Interviewer: The binder, an antibody Fv, covers helices and adjoining loops of a winged helix-turn-helix transcriptional regulator from Acinetobacter. Numbering is sequential along each chain.

Target: MSTYTEIFDMMIFTLSQFAQSGKALNTKEIQNLLDVSQRTAQRICKELNESGWLEYRKVGREKLYSASVKTKELFKVAL

Starting design: VH: EVQLVQSGAEVKKPGASVKVSCKASGYNINRFPIHWVRQAPGQGLEWIGGIDPKDGSTIYRRKFQGRVTMTADTSTSTVYMELSSLRSEDTAVYYCARLRNFGFGYWGQGTLVTVSS VL: DVQVTQSPSSLSASVGDRVTITCRSSQSVLELFDIIFLSWYLHKPGKAPQLLIYEADDRASGVPDRFSGSGSGTDFTLTISSLQPEDFATYYCMQSDEYPYTFGQGTKVEIK

A model of the two together, with the target as the first chain:
């Protein structure tokens, strides 16, 4: 038994929100969505981007994250 | 703002049961599990278990397995912890808590449960 | 079950002292997504515990910068750089890597 199930649920929720909305979110919006610190939100987004689930573009000094094609296809087929 | 508000203090006799409530506000209760932690007088903090209000699934520390039952009423945003077959060692302050950043960042105010003959 | 052992179990200190409390886990606390599942709490009688440090080294909102956490693997440290009157309390570490979540036994910091 571990906390991995709680983390998995958070990751699935995050990806579903990105896939469902189609929106690009900055780190503060992700922080509020997950109810975590800015640092934790940045760590999560970094990992999800490096694993191919999120992509981002820079607008000024911010990263705007959005669902990758991989994420959109997953939730589109699964829902 | 996230708030957890617990029911009031209870006095029970050995062998009885107690049911403590925890009402959550300021967030969607279905998104985060609620955990229960207690502290007996002169003792440290002890995790009891947790409940996911979305589907009612629970996890209990082994020593409480068979004596503890956690339930949720999502329509009132309230979770409950019931502890049966009370003993004097169960005298403690019981807290509900929620994770934030993978640590317990939100706590109820605590409910004193006293078990005395 | 993961055992978590604090040291010392109590200490006496004066205002302005540097205080160090250690927490040792019986197995490595796993790092996932650069997240270490080790947290520190302050607890005073009659009040709910207060989260001080999450993810081993991040201060919770509103926690003074005299509190710092460090460590990885099995060994973790809470440091109070200059003890204040309000810091006399019992401190707990907790691992949340796997169920059951386990707290250290506590370290009581008393006025000398």
């Amino acid at each position: 038994m571990s906390t991995y199930t709680e983390i998995f649920d958070m990751m699935i929720f995050t990806l579903s929100q990105f896939a469902q909305s189609g929106k690009a979110l900055n780190t503060k919006e992700i922080q509020n969505l997950l109810d975590v610190s800015q640092r934790t939100a940045q760590r999560i987004c970094k990992e999800l981007n490096e694993s191919g689930w999120l992509e981002y573009r820079k607008v000024g000094r911010e990263k705007l994250y959005s669902a990758s094609v991989k994420t959109k296809e997953l939730f589109k087929v699964a829902l | 703002e996230v708030q957890l508000v617990q029911s009031g203090a209870e006095v029970k006799k050995p062998g009885a049961s107690v049911k403590v409530s925890c009402k959550a506000s300021g967030y969607n209760i279905n998104r985060f599990p609620i955990h229960w932690v207690r502290q007996a007088p002169g003792q440290g903090l002890e995790w009891i278990g947790g409940i996911d209000p979305k589907d009612g699934s629970t996890i209990y520390r082994r020593k409480f397995q068979g004596r503890v039952t956690m339930t949720a009423d999502t329509s009132t945003s309230t979770v409950y912890m019931e502890l049966s077959s009370l003993r004097s060692e169960d005298t403690a302050v019981y807290y509900c808590a929620r994770l934030r950043n993978f640590g317990f960042g939100y706590w109820g105010q605590g409910t004193l449960v006293t078990v005395s003959s | 079950d993961v055992q978590v052992t604090q040291s010392p179990s109590s200490l006496s200190a004066s205002v302005g002292d540097r205080v160090t409390i250690t927490c040792r886990s019986s197995q490595s606390v796993l790092e996932l997504f650069d997240i270490i599942f080790l947290s520190w709490y302050l607890h005073k009688p009659g009040k709910a515990p207060q989260l001080l440090i999450y993810e081993a080294d991040d201060r919770a909102s509103g926690v003074p910068d005299r509190f710092s956490g460090s460590g990885s693997g099995t060994d973790f440290t809470l440091t109070i750089s200059s003890l204040q009157p309000e810091d006399f309390a019992t401190y707990y570490c907790m691992q949340s890597d796997e169920y059951p979540y386990t707290f250290g036994q506590g370290t009581k910091v008393e006025i000398k």

What evidence do we have?

Designer: Structures and outcomes alike are computed, with no affinity measurements behind them.

Interviewer: Light-chain F33 rests against target M11 and E47, while light-chain E98 grazes target M1 and T3. Is F33L+E98L predicted to attach better?

Designer: No, less well. It has no reliable modelled placement, so contacts cannot explain why.

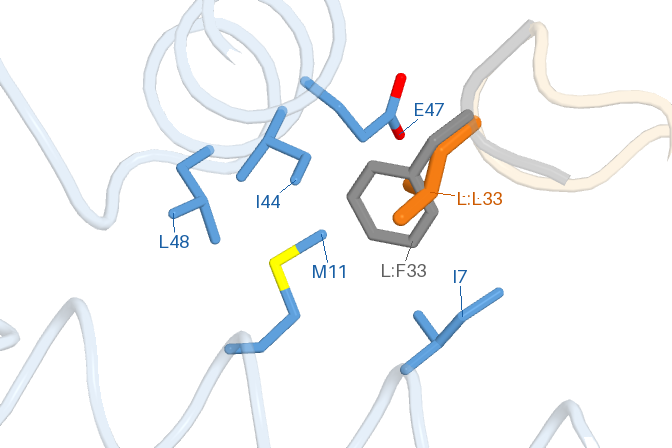
Light-chain F33L near target M11 and E47, with the old side chain gray, the new orange and target residues blue. The close-ups each come from a single predicted structure, whose polar contacts are dashed; some don't hold up in repeat predictions, and the text doesn't count them.

Interviewer: Light-chain L30 touches target Y4. Does changing it along with F33, as L30Y+F33R, help or harm predicted binding?

Designer: It harms it, and the placement is uncertain. Arginine may suit the greasy target M11 poorly, though neither mutation is tested alone.

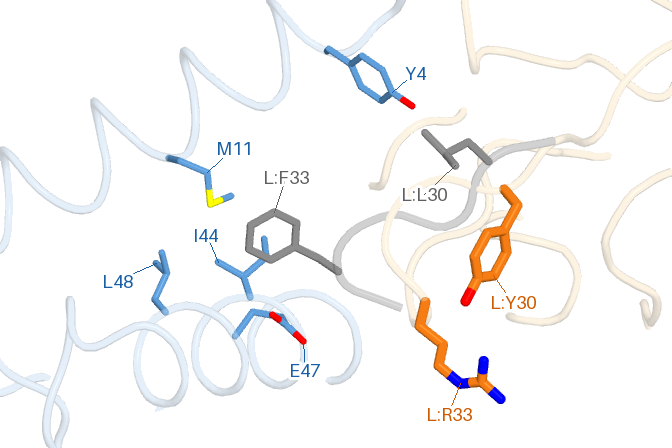
Light-chain L30Y+F33R, overlaid on the earlier pose, near target Y4, M11 and E47.

Interviewer: Heavy-chain F32 lies against target D35; light-chain Y101 touches target T3 and hydrogen-bonds to E6. Would you expect heavy-chain F32Y + light-chain Y101L to loosen the hold?

Designer: Yes, it loosens in the prediction. No dependable pose emerges, but leucine lacks the hydroxyl for that bond, a possible cause.

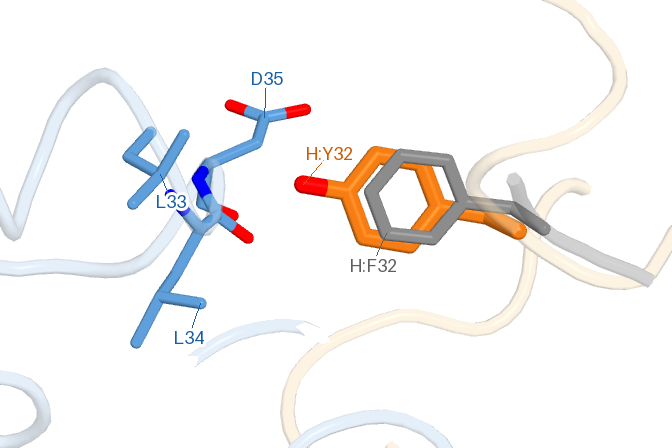
Heavy-chain F32Y, overlaid on the earlier pose, near target L34 and D35.

Interviewer: Light-chain F37 contacts target I7, and the light-chain S96 backbone bonds to target T3. Is F37Y+S96G+E98Q, which also replaces that grazing glutamate, a poorer predicted binder?

Designer: Yes, poorer, with its contacts unresolved. Glycine might make the loop too flexible, but any of the three could be responsible.

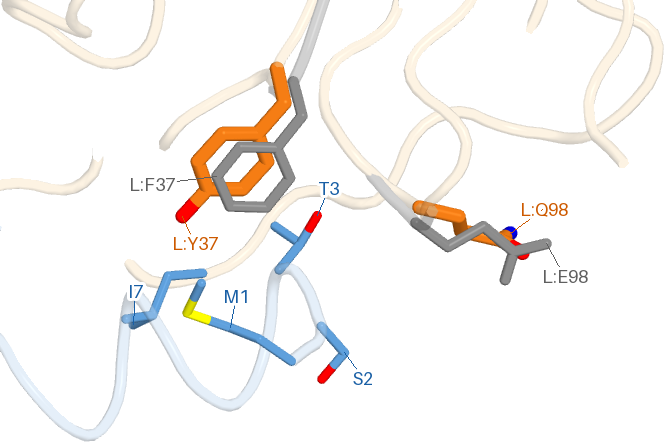
Light-chain F37Y+E98Q near target T3 and I7.

Interviewer: Heavy-chain R31 leans on target F13 and bonds to the target L33 backbone. Light-chain Y99 touches target M1 and S2 and bonds to E6. Does predicted binding go down with heavy-chain R31W + light-chain Y99Q?

Designer: Yes, it goes down, with no trustworthy pose to explain it. The starting sequence remains the working design.

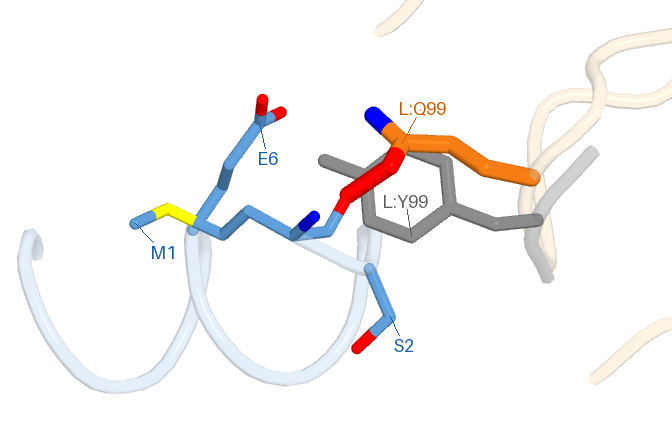
Light-chain Y99Q near target M1, S2 and E6.

Interviewer: Heavy-chain N101 sits against target V36 and S37, hydrogen-bonding to S37 and T40. Does F32Y+N101D, which also changes the ring beside target D35, leave predicted binding intact?

Designer: Yes, and improves it, so this becomes the working design. Heavy-chain D101 keeps the asparagine's contacts, while heavy-chain Y32 bonds to the target backbone at L34, and heavy-chain R100 at D35 and V36. Those added bonds may secure the target loop, though neither mutation earns sole credit.

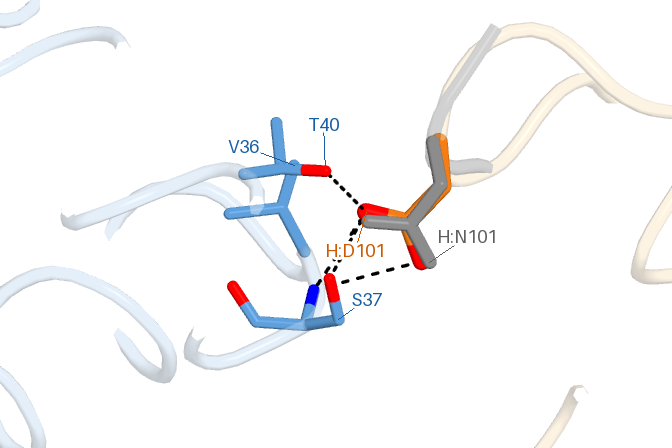
Heavy-chain N101D near target V36, S37 and T40.

Interviewer: Light-chain F33 now touches target I7, M11 and E47. Light-chain E98 brushes target T3, and light-chain P100 has no stable contact. Is F33L+E98L+P100Q predicted to attach better?

Designer: Yes, far better, and all three carry forward. Light-chain L33 retains target M11 and E47. Light-chain L98 nestles against target Y4 and bonds backbone to backbone with T3 and Y4, while the glutamine skims T3. The two leucines fare poorly in the starting design, so losing the proline may let the loop settle, although the heavy-chain background also differs.

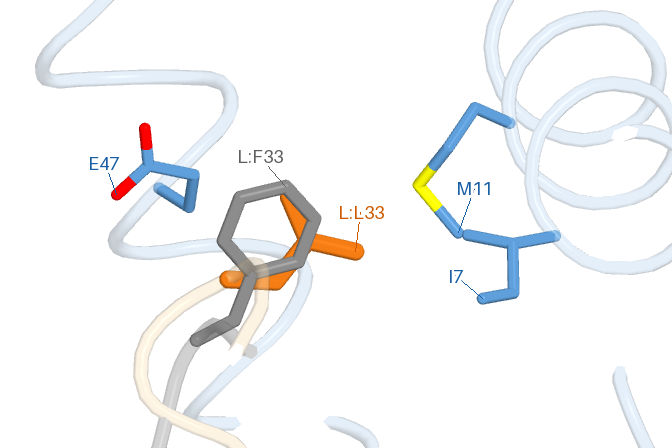
Light-chain F33L near target I7, M11 and E47.

Interviewer: Heavy-chain I59 covers target M1 and S2. Does heavy-chain I59M + light-chain L33F, restoring the ring beside target M11, help or harm predicted binding?

Designer: It helps, giving a new working design. Both positions keep their partners; at target T3, light-chain Y101 gains contact and light-chain D97 loses a backbone bond. A snugger fit is possible, but the contacts offer no clear explanation.

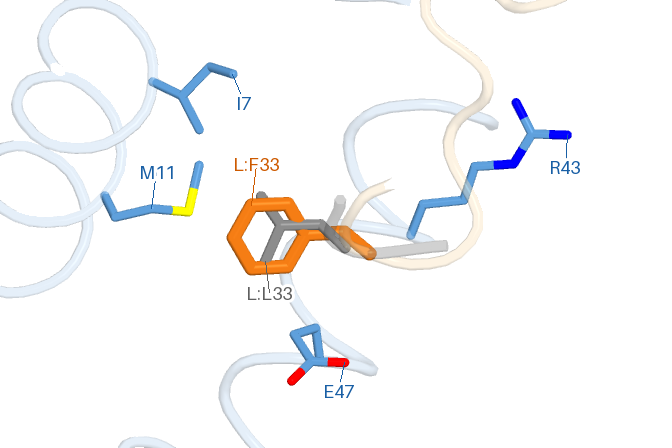
Light-chain L33F near target M11 and E47.

Interviewer: Heavy-chain D52 sits near the similarly charged target D9, and heavy-chain S57 scarcely reaches target M1. Would you expect D52W+S57I to loosen the hold?

Designer: Yes, the predicted hold loosens greatly. Tryptophan meets target M1, E6 and D9, and isoleucine meets M1. However, heavy-chain P33 loses target M1, and light-chain Q100 loses a backbone bond to target T3. The bulk may displace the target's N-terminus, outweighing any relief from repulsion.

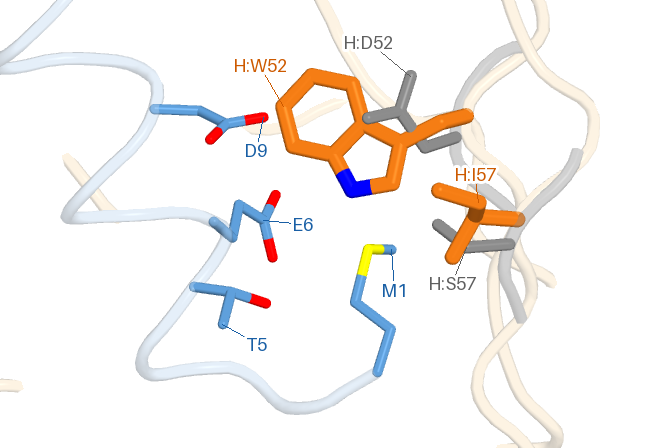
Heavy-chain D52W+S57I near target M1, E6 and D9.

Interviewer: Heavy-chain R31 still holds target F13 and L33, and light-chain D97 only grazes target T3. Is heavy-chain R31L + light-chain D97N a poorer predicted binder than the working design?

Designer: Yes, poorer. The asparagine's backbone bonds to target T3, and leucine keeps target F13. Leucine cannot make arginine's hydrogen bond, which may be the cost.

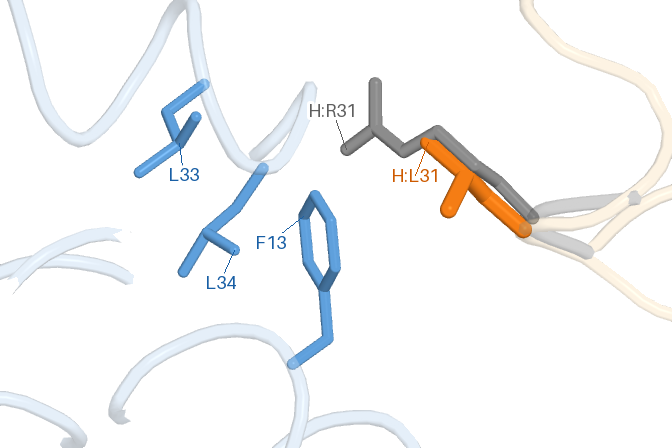
Heavy-chain R31L near target F13 and L33.

Interviewer: Heavy-chain P33 touches target M1 and E6, heavy-chain M59 covers target M1 and S2, and heavy-chain D101 bonds to target S37 and T40. Does predicted binding fall with P33L+M59L+D101Q?

Designer: Yes, steeply, and the candidate cannot be placed reliably. Glutamine may be too long for the aspartate's bonding network, but the other mutations confound that reading.

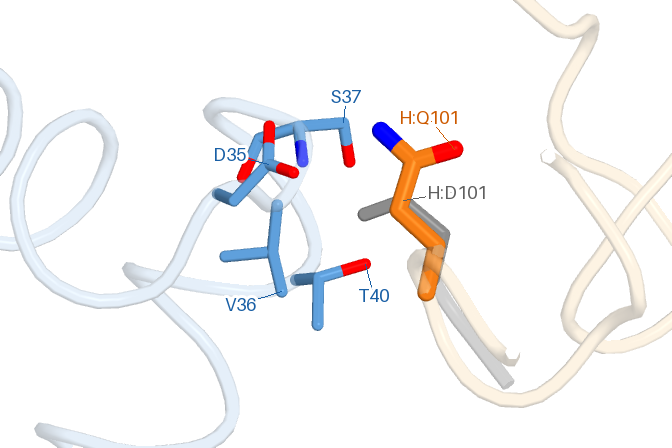
Heavy-chain D101Q near target S37 and T40.

Interviewer: Heavy-chain F102 nestles among target M10, T40 and I44. Does R31M+F102W, again replacing the arginine beside target F13, leave predicted binding intact?

Designer: No, it impairs it severely. Methionine keeps target F13 without the backbone bond. Tryptophan retains target M10 but trades T40 and I44 for E6 and I7, suggesting it is too large for the original niche.

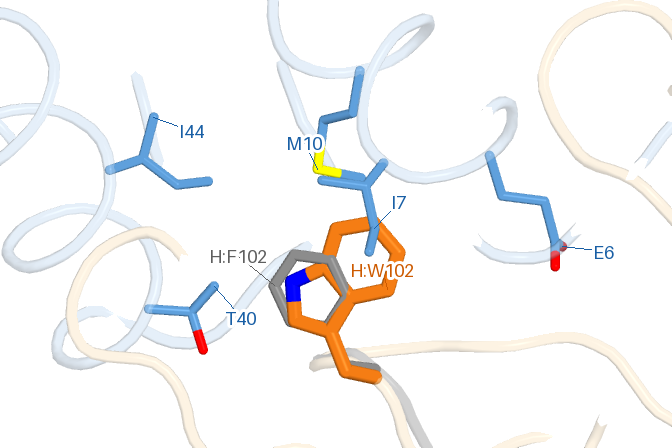
Heavy-chain F102W near target I7, M10, T40 and I44.

Interviewer: Heavy-chain I51 hardly meets target M1, and light-chain F33 rests on target M11 and E47. Is heavy-chain I51V + light-chain F33Y predicted to attach better?

Designer: No, about as before, so the working design stays. Valine remains peripheral, and tyrosine keeps both partners while adding target I7. Both mutations seem conservative enough to preserve the fit.

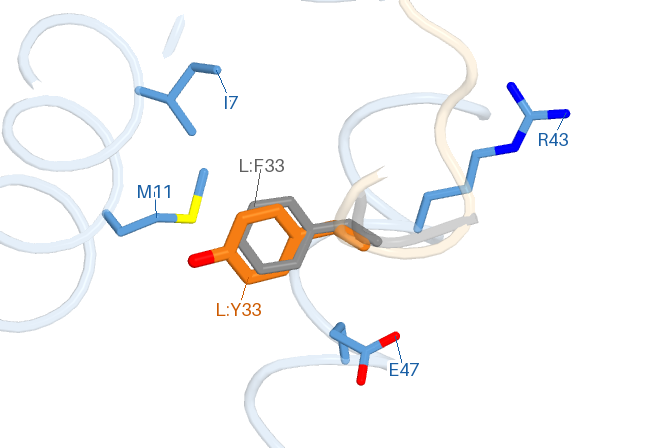
Light-chain F33Y near target I7, M11 and E47.

Interviewer: Light-chain D97 brushes target T3, while light-chain L98 grips target T3 and Y4. Does D97T+L98Y help or harm predicted binding?

Designer: It harms it. Tyrosine preserves leucine's contacts, and light-chain positions 97 to 99 add backbone bonds to target T3, while light-chain Q100 loses its own. Loop geometry may matter more than additional bonds.

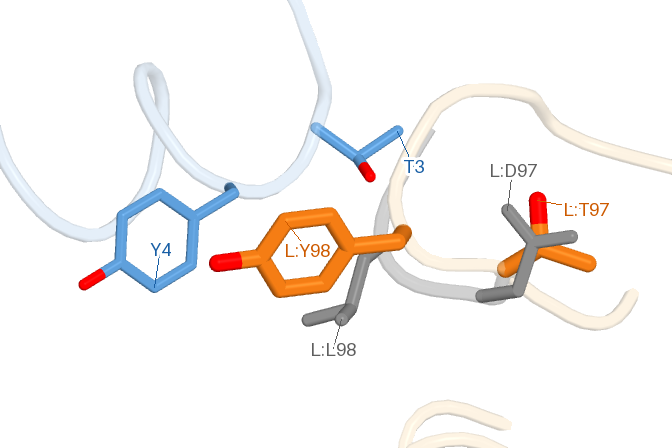
Light-chain D97T+L98Y near target T3 and Y4.

Interviewer: Light-chain D57 skims target R43, which forms a salt bridge with light-chain D58. Would you expect heavy-chain R31Y + light-chain D57W+D58W, also changing target F13's partner, to loosen the hold?

Designer: Yes, the modelled hold is much looser. Tyrosine keeps only target F13. Light-chain W57 finds no steady partner, and light-chain W58 lies against target R39. Losing both the salt bridge and arginine's backbone bond plausibly contributes.

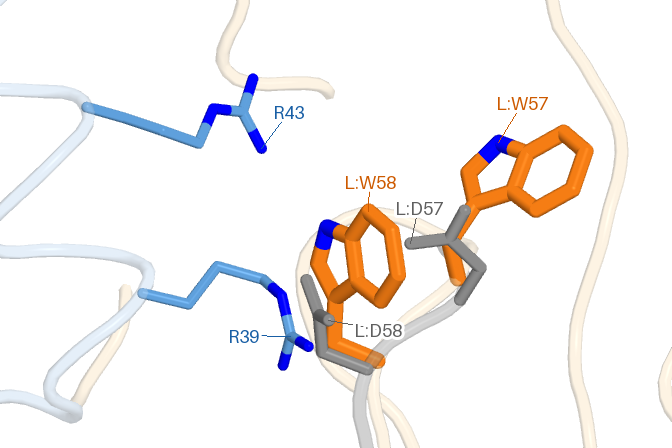
Light-chain D57W+D58W near target R39 and R43.

Interviewer: Light-chain F37 and Y99 touch target I7 and Y4 respectively; light-chain E55 bonds to target T40 and pairs with R43. Is F37S+E55D+Y99D a poorer predicted binder?

Designer: Yes, far poorer. Light-chain D55 keeps the salt bridge but misses target T40, while light-chain S37 and D99 merely brush target I7 and T3. The smaller side chains probably leave gaps.

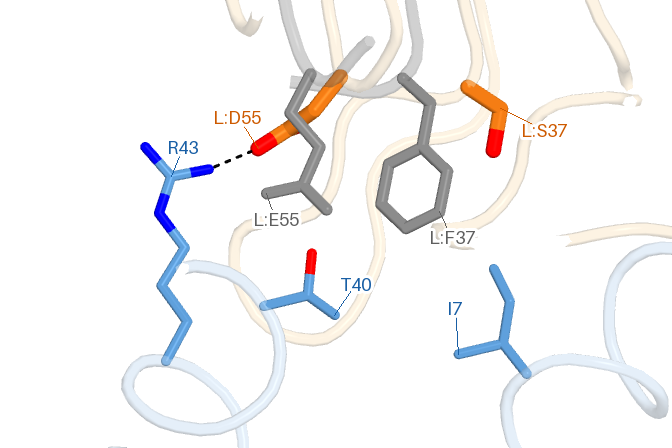
Light-chain F37S+E55D near target I7, T40 and R43.

Interviewer: Which candidate is best overall?

Designer: The one carrying heavy-chain F32Y+I59M+N101D and light-chain E98L+P100Q. Its interface is confidently modelled, and it is predicted to bind far better than the start.

Final design: VH: EVQLVQSGAEVKKPGASVKVSCKASGYNINRYPIHWVRQAPGQGLEWIGGIDPKDGSTMYRRKFQGRVTMTADTSTSTVYMELSSLRSEDTAVYYCARLRDFGFGYWGQGTLVTVSS VL: DVQVTQSPSSLSASVGDRVTITCRSSQSVLELFDIIFLSWYLHKPGKAPQLLIYEADDRASGVPDRFSGSGSGTDFTLTISSLQPEDFATYYCMQSDLYQYTFGQGTKVEIK

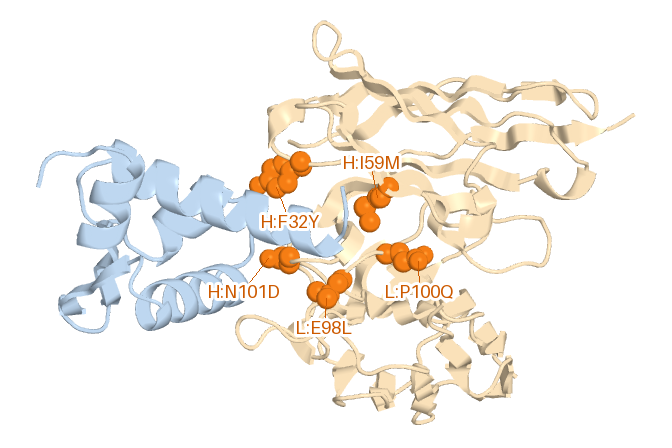
The final complex, with the target pale blue, the binder pale orange and side chains differing from the start as orange spheres.

Interviewer: What does this target want from a binder?

Designer: The predictions favor hydrogen bonds along target L33 to T40, supplied by heavy-chain R31, Y32 and a short polar residue at 101, with heavy-chain R98 and R100 countering target D35. They favor acidic light-chain residues at 55 and 58 facing target R43, and hydrogen-bond donors, heavy-chain H35 and light-chain Y101, facing target E6.

Nonpolar target I7, M10 and M11 suit phenylalanine-sized rings at light-chain 37, heavy-chain 102 and light-chain 33. Target T3 and Y4 suit backbone pairing with a light-chain loop carrying L98 and Q100.

Since the mutations come in groups, individual blame stays tentative. Still, the predictions argue against tryptophan at heavy-chain 52 or 102, replacing heavy-chain R31, and stripping away the light-chain acids and rings that meet the target's helices.